Student: Which surface of the target does the binder cover?

Tutor: The target is a helix-turn-helix transcriptional regulator from Allomuricauda. The binder, a nanobody, covers a patch of helices and adjoining loops where aromatic side chains lie among polar and charged ones. Every structure and binding change here is a computed prediction, unconfirmed by measurement.

Student: I'll number each chain sequentially, without an antibody scheme.

The target is: MADKRSIETFQDVATYLKEWRKGNNISQEEFSRFAKVQRTWYSKIERGQAENITLNSLLKLLNEMGCELVIKDTHA

The starting binder is: QVQLQESGGGLVQAGGSLKLSCTASGLEFRIYSMGWFRQIARKKREFVASIKAGDGSTNYLDSVKGRFIISRDDAKNTLYLQMNSLKPEDTAVYYCAANAVYTGSGPRESKFYWGQGTQVTVSS

Computed backbone of the complex, before any changes:
């Protein structure tokens, strides 16, 4: 089953990424190299540090993980 | 059921070449980014090379750049690693790895898959 998670803050993204990586038995170093991202940048994301993260870079990362962000209109 | 099966490992003298293959089953190969990792005895597993789904862009460990060539054949569901100018320090178990890229085609299991490993031994 596809895992869906509501996002209220960036910490929710960080928590999901950490859980996903650990569940797949892959280190930050290994995953960052495989996905061709800077390890220090990726580590900041997993710590919930969003100060210099662009939406494009986050979307690119999530797509490399087989994930998407969905905008849902809860008033439709 | 996803399976990754490596082959092509063996014993080779320094300066020689080997070509590793990884055949994938139980997955839609063309939407997977693929890669190779290696386990050198008594050291952490390390990244060797990757090739992205779609545009086929590659990344290499610096110490293998220019000597190793990653490639893929989507029609055969097979990933390759051509290893040239082999050195004793390349001796390791080599693992195939796969991770789906989101394509908008519906739910995918977001999971990182590992192969069984194939031994490469480079003698001096």
């Amino acid at each position: 089953m596809a895992d869906k998670r509501s996002i209220e803050t960036f910490q929710d993204v960080a928590t999901y990424l950490k859980e996903w990586r650990k569940g797949n038995n892959i280190s930050q170093e290994e995953f960052s190299r495989f996905a061709k991202v800077q390890r220090t940048w990726y580590s900041k994301i997993e710590r919930g540090q969003a100060e210099n993260i662009t939406l494009n870079s986050l979307l690119k990362l999530l797509n490399e993980m087989g994930c998407e962000l969905v905008i849902k209109d809860t008033h439709a | 059921q996803v399976q990754l099966q490596e082959s092509g490992g063996g014993l080779v003298q320094a300066g020689g070449s080997l070509k590793l293959s990884c055949t994938a089953s139980g997955l839609e190969f063309r939407i997977y980014s693929m890669g190779w990792f290696r386990q050198i005895a008594r050291k952490k597993r390390e990244f060797v090379a990757s090739i992205k789904a779609g545009d086929g862009s590659t990344n290499y460990l610096d110490s293998v750049k220019g000597r190793f060539i990653i490639s893929r054949d989507d029609a055969k569901n097979t990933l390759y690693l051509q290893m040239n100018s082999l050195k004793p320090e390349d001796t390791a178990v080599y693992y195939c790895a796969a991770n789906a890229v989101y394509t908008g085609s519906g739910p995918r299991e977001s999971k990182f898959y590992w192969g069984q490993g194939t031994q490469v031994t480079v003698s001096s």

What does K52L in the binder's CDR2 do?

Tutor: Binding is predicted to stay about the same. A salt bridge to target E64 gives way to nonpolar contact with target A35, so the charge pair seems dispensable. The parent sequence stays.

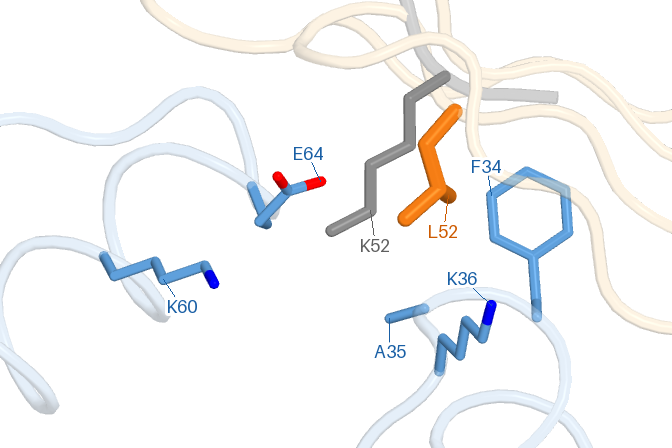
K52L near target A35 and E64, with the old side chain gray, the new one orange and target residues blue. Throughout, dashed lines are the polar contacts of just the one model drawn; some don't hold up in repeat predictions, and the text doesn't count them.

Student: And F112I, in CDR3?

Tutor: It is predicted to weaken binding greatly. Binder F112 rests against target W20, N24, I26 and F34, and its backbone hydrogen-bonds to N24. With isoleucine, no reliable complex emerges, perhaps because a smaller, branched side chain cannot span this largely hydrophobic patch.

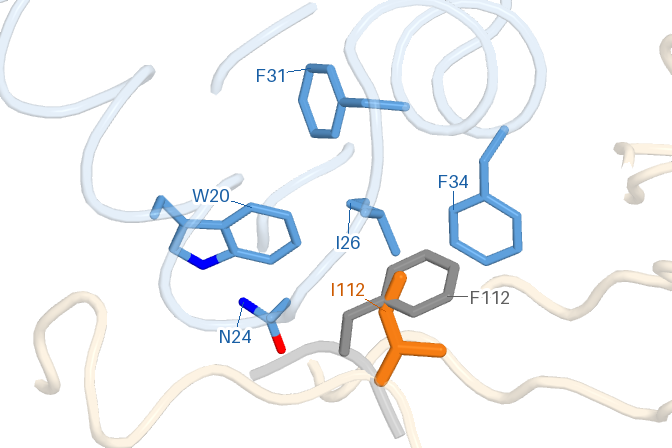
F112I beside target W20, N24, I26 and F34.

Student: What about N59E in CDR2?

Tutor: The predicted effect is negative. Glutamate forms a salt bridge with target R33, but asparagine's hydrogen bond to the R33 backbone goes, as does binder S50's to the target F34 backbone. An exposed charge pair may be poor compensation for those bonds.

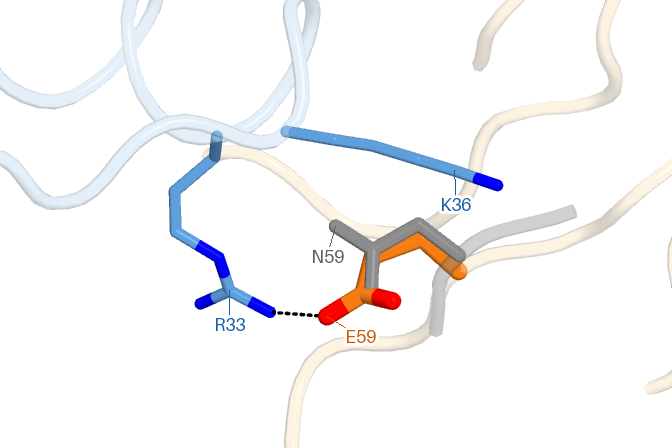
N59E beside target R33 and K36.

Student: How does F112L fare?

Tutor: It is expected to reduce affinity sharply. No dependable pose remains in place of the ring's contacts around target W20. Leucine is hydrophobic too, which suggests that size and flatness matter here.

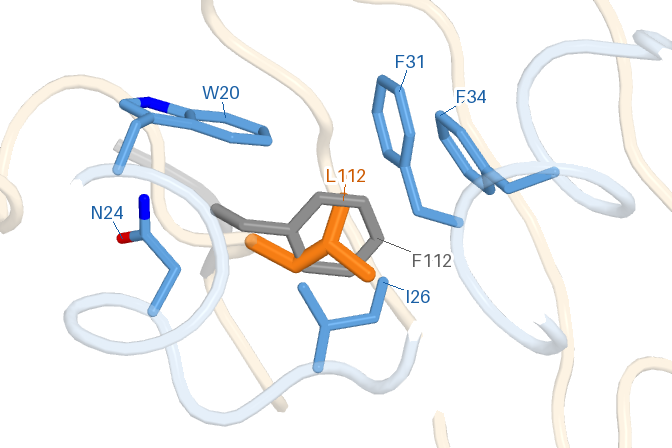
F112L laid onto the parent pose, near target W20, I26 and F34.

Student: What comes of N59D/N99W/A100Q?

Tutor: Together they are predicted to weaken binding severely. In the parent sequence, N59 bonds to the target R33 backbone, while in CDR3, N99 touches target W20 and F34 and A100 pairs backbones with target G66. The variant has no trustworthy pose. Tryptophan may crowd the site, but no mutation is isolated.

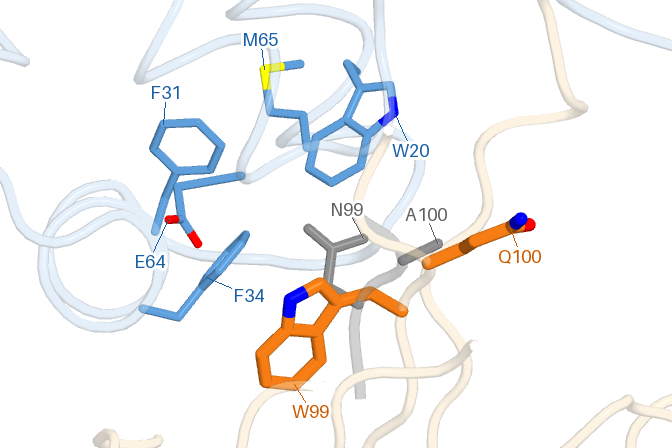
N99W/A100Q near target W20, F34 and M65.

Student: And Y102F, in CDR3?

Tutor: The predicted effect is neutral. Removing the hydroxyl costs a hydrogen bond to target E68, but the ring still lies along target N63, G66, C67 and E68, and the backbone bond to N63 holds. The hydroxyl seems to add little.

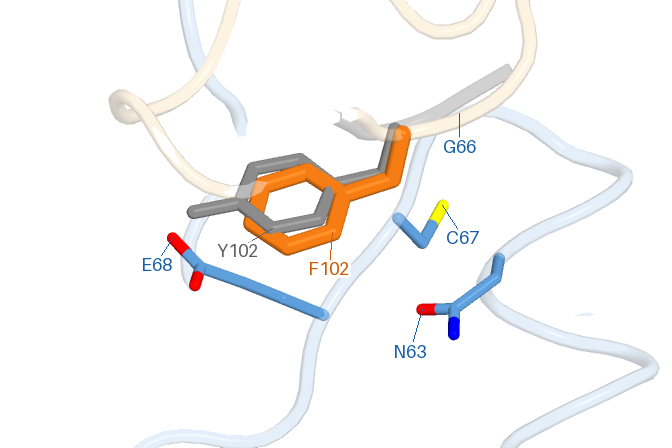
Y102F beside target N63, G66, C67 and E68.

Student: What does S33R/Y102H/F112H do?

Tutor: The predicted effect is strongly negative, with no credible placement of the binder. S33, in CDR1, originally touches target F34, where arginine may be too bulky. Histidine is also more polar than the F112 ring it replaces. Either could matter, and Y102H's share is unknown.

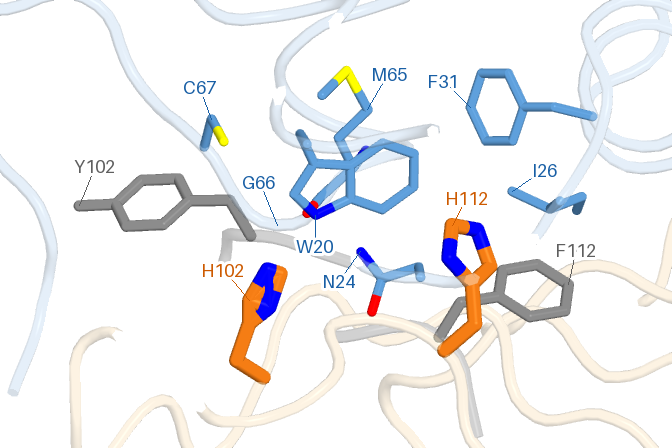
Y102H/F112H laid onto the parent pose, near target W20, I26, G66 and C67.

Student: What about N99L?

Tutor: It is predicted to strengthen binding. Leucine keeps asparagine's contacts with target W20 and F34 and also reaches target M65. A nonpolar side chain of similar size probably suits those neighbors better than an amide, even though binder W114 loses its hydrogen bond to the target N24 backbone. This becomes the parent sequence.

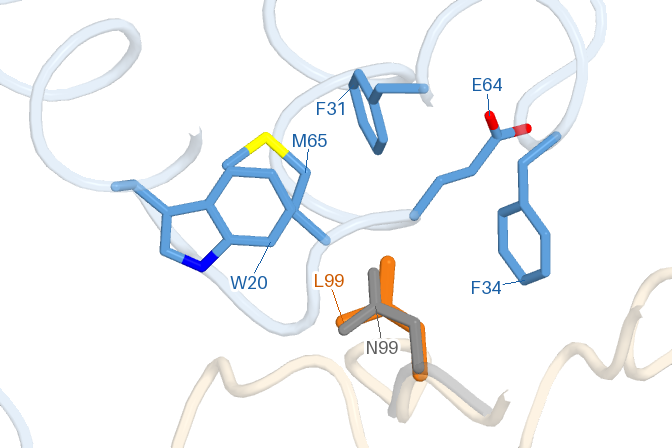
N99L among target W20, F34 and M65.

Student: From there, what does G54R/S105G/F112I do?

Tutor: It is expected to reduce affinity greatly. Binder G54 in CDR2 and S105 in CDR3 have no lasting target contacts, whereas F112 now also touches target F31. The variant's pose is unresolved, as with F112I alone, so that mutation could be explanation enough.

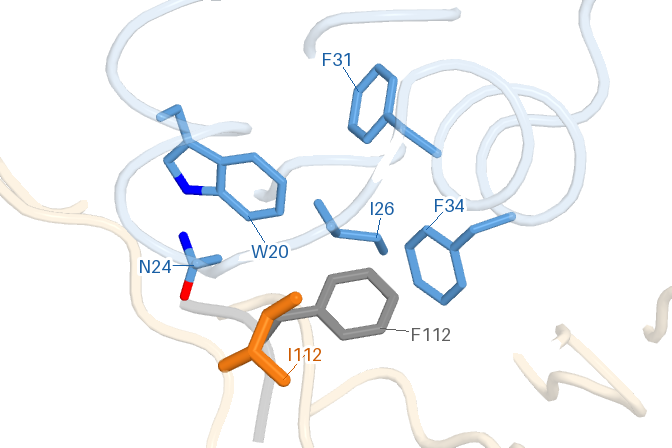
F112I near target W20, I26, F31 and F34.

Student: And T58Q/S110Y/F112I?

Tutor: Again the predicted effect is strongly negative, with no convincing complex. In the parent sequence, the T58 backbone in CDR2 bonds to target K36, and S110 in CDR3 bonds to target W20 and the M65 backbone. Tyrosine might not fit there, but F112I obscures the other mutations' effects.

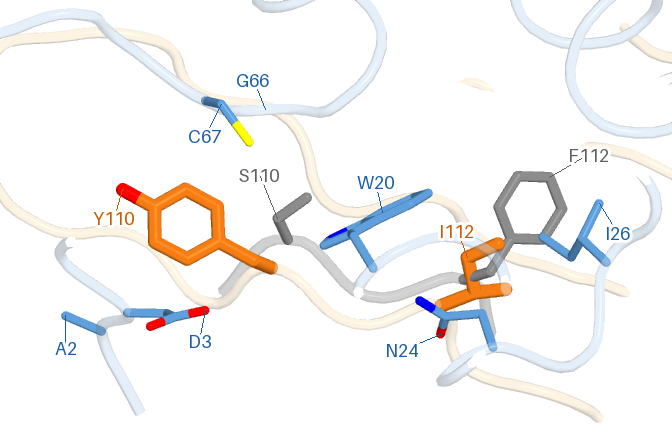
S110Y/F112I near target D3, W20, N24 and I26.

Student: How about M34V/G35F/Y102R?

Tutor: These are predicted to weaken binding substantially. In CDR1, binder M34 and G35 only graze target F34. The new F35 presses against it, but V34 loses touch, the pose shifts, and binder S33, F37 and S50 lose interactions with F34. R102 merely brushes target E68. The added ring may displace its neighbors, though it isn't examined alone.

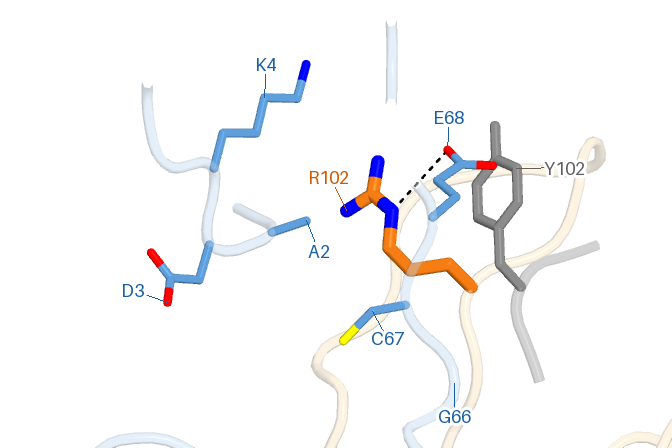
Y102R near target G66, C67 and E68, with the parent binder laid onto the new pose.

Student: What does Y102N do?

Tutor: Affinity is expected to hold roughly steady. Asparagine keeps the backbone bond to target N63 and exchanges the E68 contacts for a hydrogen bond to the target C67 backbone. A ring appears unnecessary here. The parent sequence is unchanged.

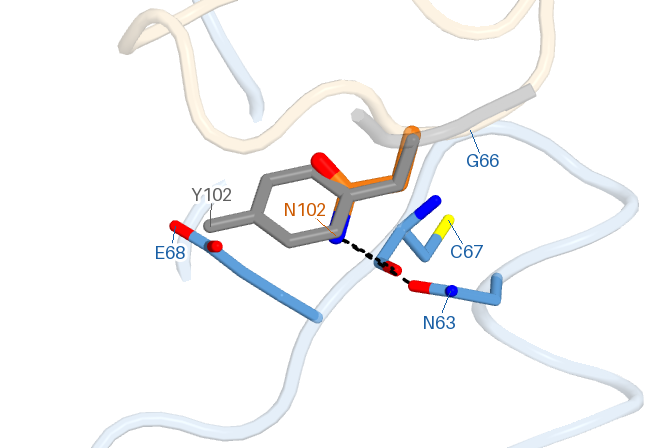
Y102N beside target N63, G66, C67 and E68.

Student: And S50D, in CDR2?

Tutor: It is predicted to weaken binding drastically. Serine sits against target F34 and hydrogen-bonds to its backbone, while aspartate leaves the pose undetermined. Burying a larger, charged group beside that ring is probably costly.

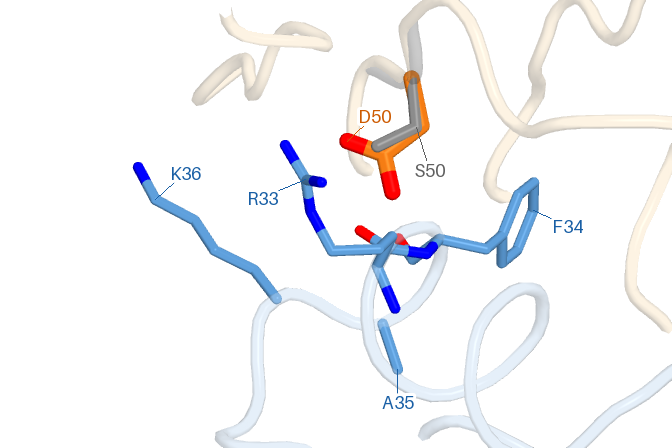
S50D laid onto the parent pose, near target R33, F34, A35 and K36.

Student: What about S50G?

Tutor: Little change in binding is predicted. Serine's contacts with target F34 vanish, as does binder T58's bond to target K36, but binder W114 regains its bond to target N24. Position 50 seems to need a small, uncharged residue more than a hydroxyl. Serine stays.

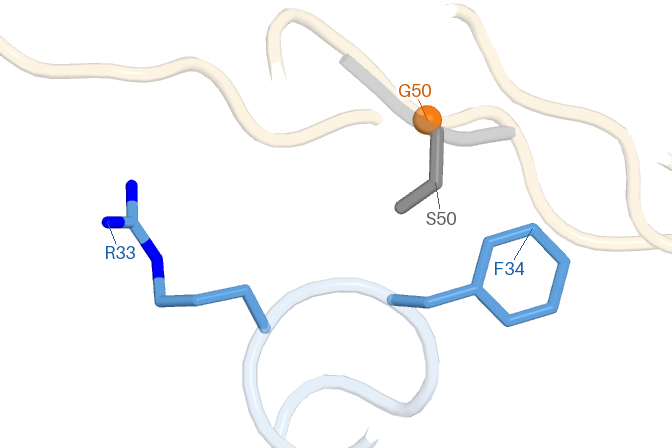
S50G beside target R33 and F34.

Student: What comes of L99I/Y102L/F112W?

Tutor: A large reduction in affinity is expected. W112 preserves phenylalanine's contacts, but I99 no longer reaches target M65, and L102 loses the backbone bond to target N63. Binder S50, K52 and Y60 also lose hydrogen bonds. The altered shapes may seat the binder less snugly, though the blame can't be divided.

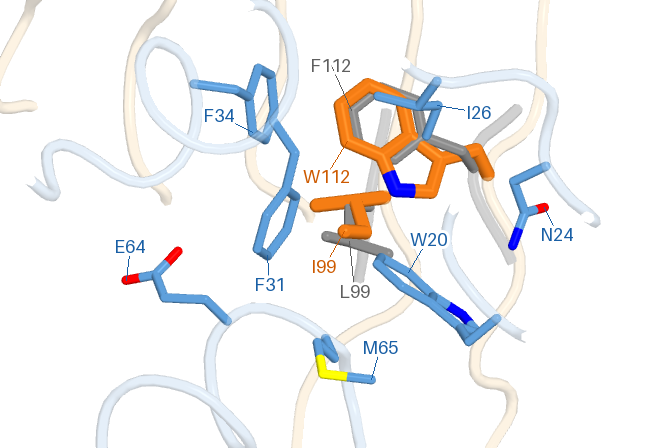
L99I/F112W among target W20, I26, F34 and M65.

Student: And T58K?

Tutor: The predicted effect is negligible. The hydrogen bond to target K36 comes from the binder's backbone, which lysine supplies just as threonine does. The parent sequence keeps T58.

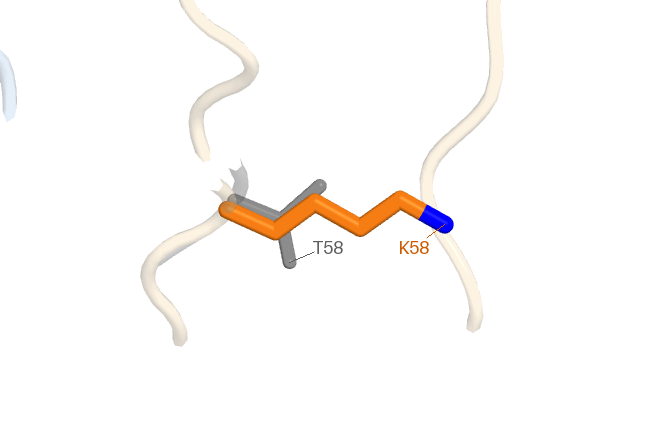
T58K, with no target residue close enough to draw.

Student: What does G54R/Y102N/G106L do?

Tutor: The combination is expected to enhance affinity, and becomes the parent sequence. None of the new residues touches the target steadily, so Y102's contacts go, along with G106's faint one from CDR3 to target E68. Binder Y32 now meets target E64 and G66, and binder K52 leans on E64, while binder A100 loses its backbone bond to G66. Replacing flexible glycines may reshape the loops, but the contacts don't clearly explain the gain or credit any one mutation.

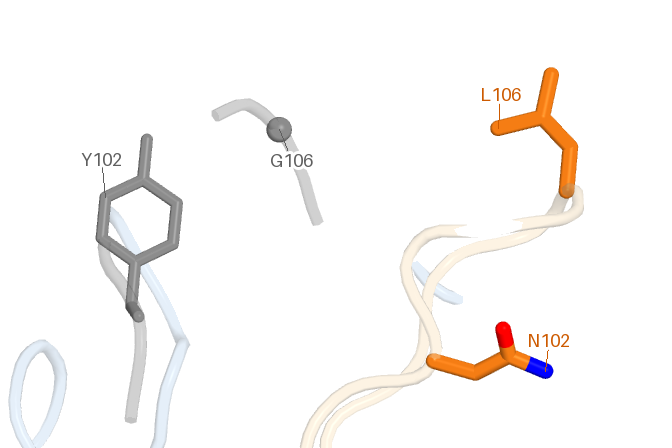
Y102N/G106L, with the parent binder laid onto the new pose and no target residue close enough to draw.

Student: Which design is best overall?

Tutor: The one from that step, carrying G54R/N99L/Y102N/G106L. It is predicted to bind far more strongly than the start, with a confidently modelled interface.

Its sequence is: QVQLQESGGGLVQAGGSLKLSCTASGLEFRIYSMGWFRQIARKKREFVASIKARDGSTNYLDSVKGRFIISRDDAKNTLYLQMNSLKPEDTAVYYCAALAVNTGSLPRESKFYWGQGTQVTVSS

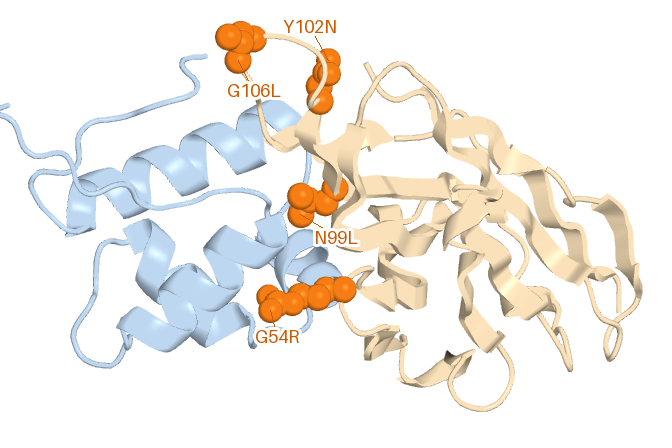
The final complex, with the target pale blue, the binder pale orange and side chains differing from the start as orange spheres.

Student: So what does this target want from a binder?

Tutor: The predictions favor close, nonpolar coverage of target W20, I26, F34 and M65, with phenylalanine at binder position 112 and leucine at 99. Binder framework residues F37, F47 and W114 extend that coverage and R45 pairs with target E30, though none is varied here.

Around that core, they favor a small, uncharged residue at binder position 50 and asparagine at 59, bonding to the target R33 backbone. Binder S33 and S110 make close contacts too, but change only in combinations. Positions 52, 58 and 102 tolerate some substitution, and the best design has arginine at 54 and leucine at 106, both out of steady contact.

They disfavor isoleucine or leucine at 112, aspartate at 50, glutamate at 59 and, less certainly, added bulk against target F34.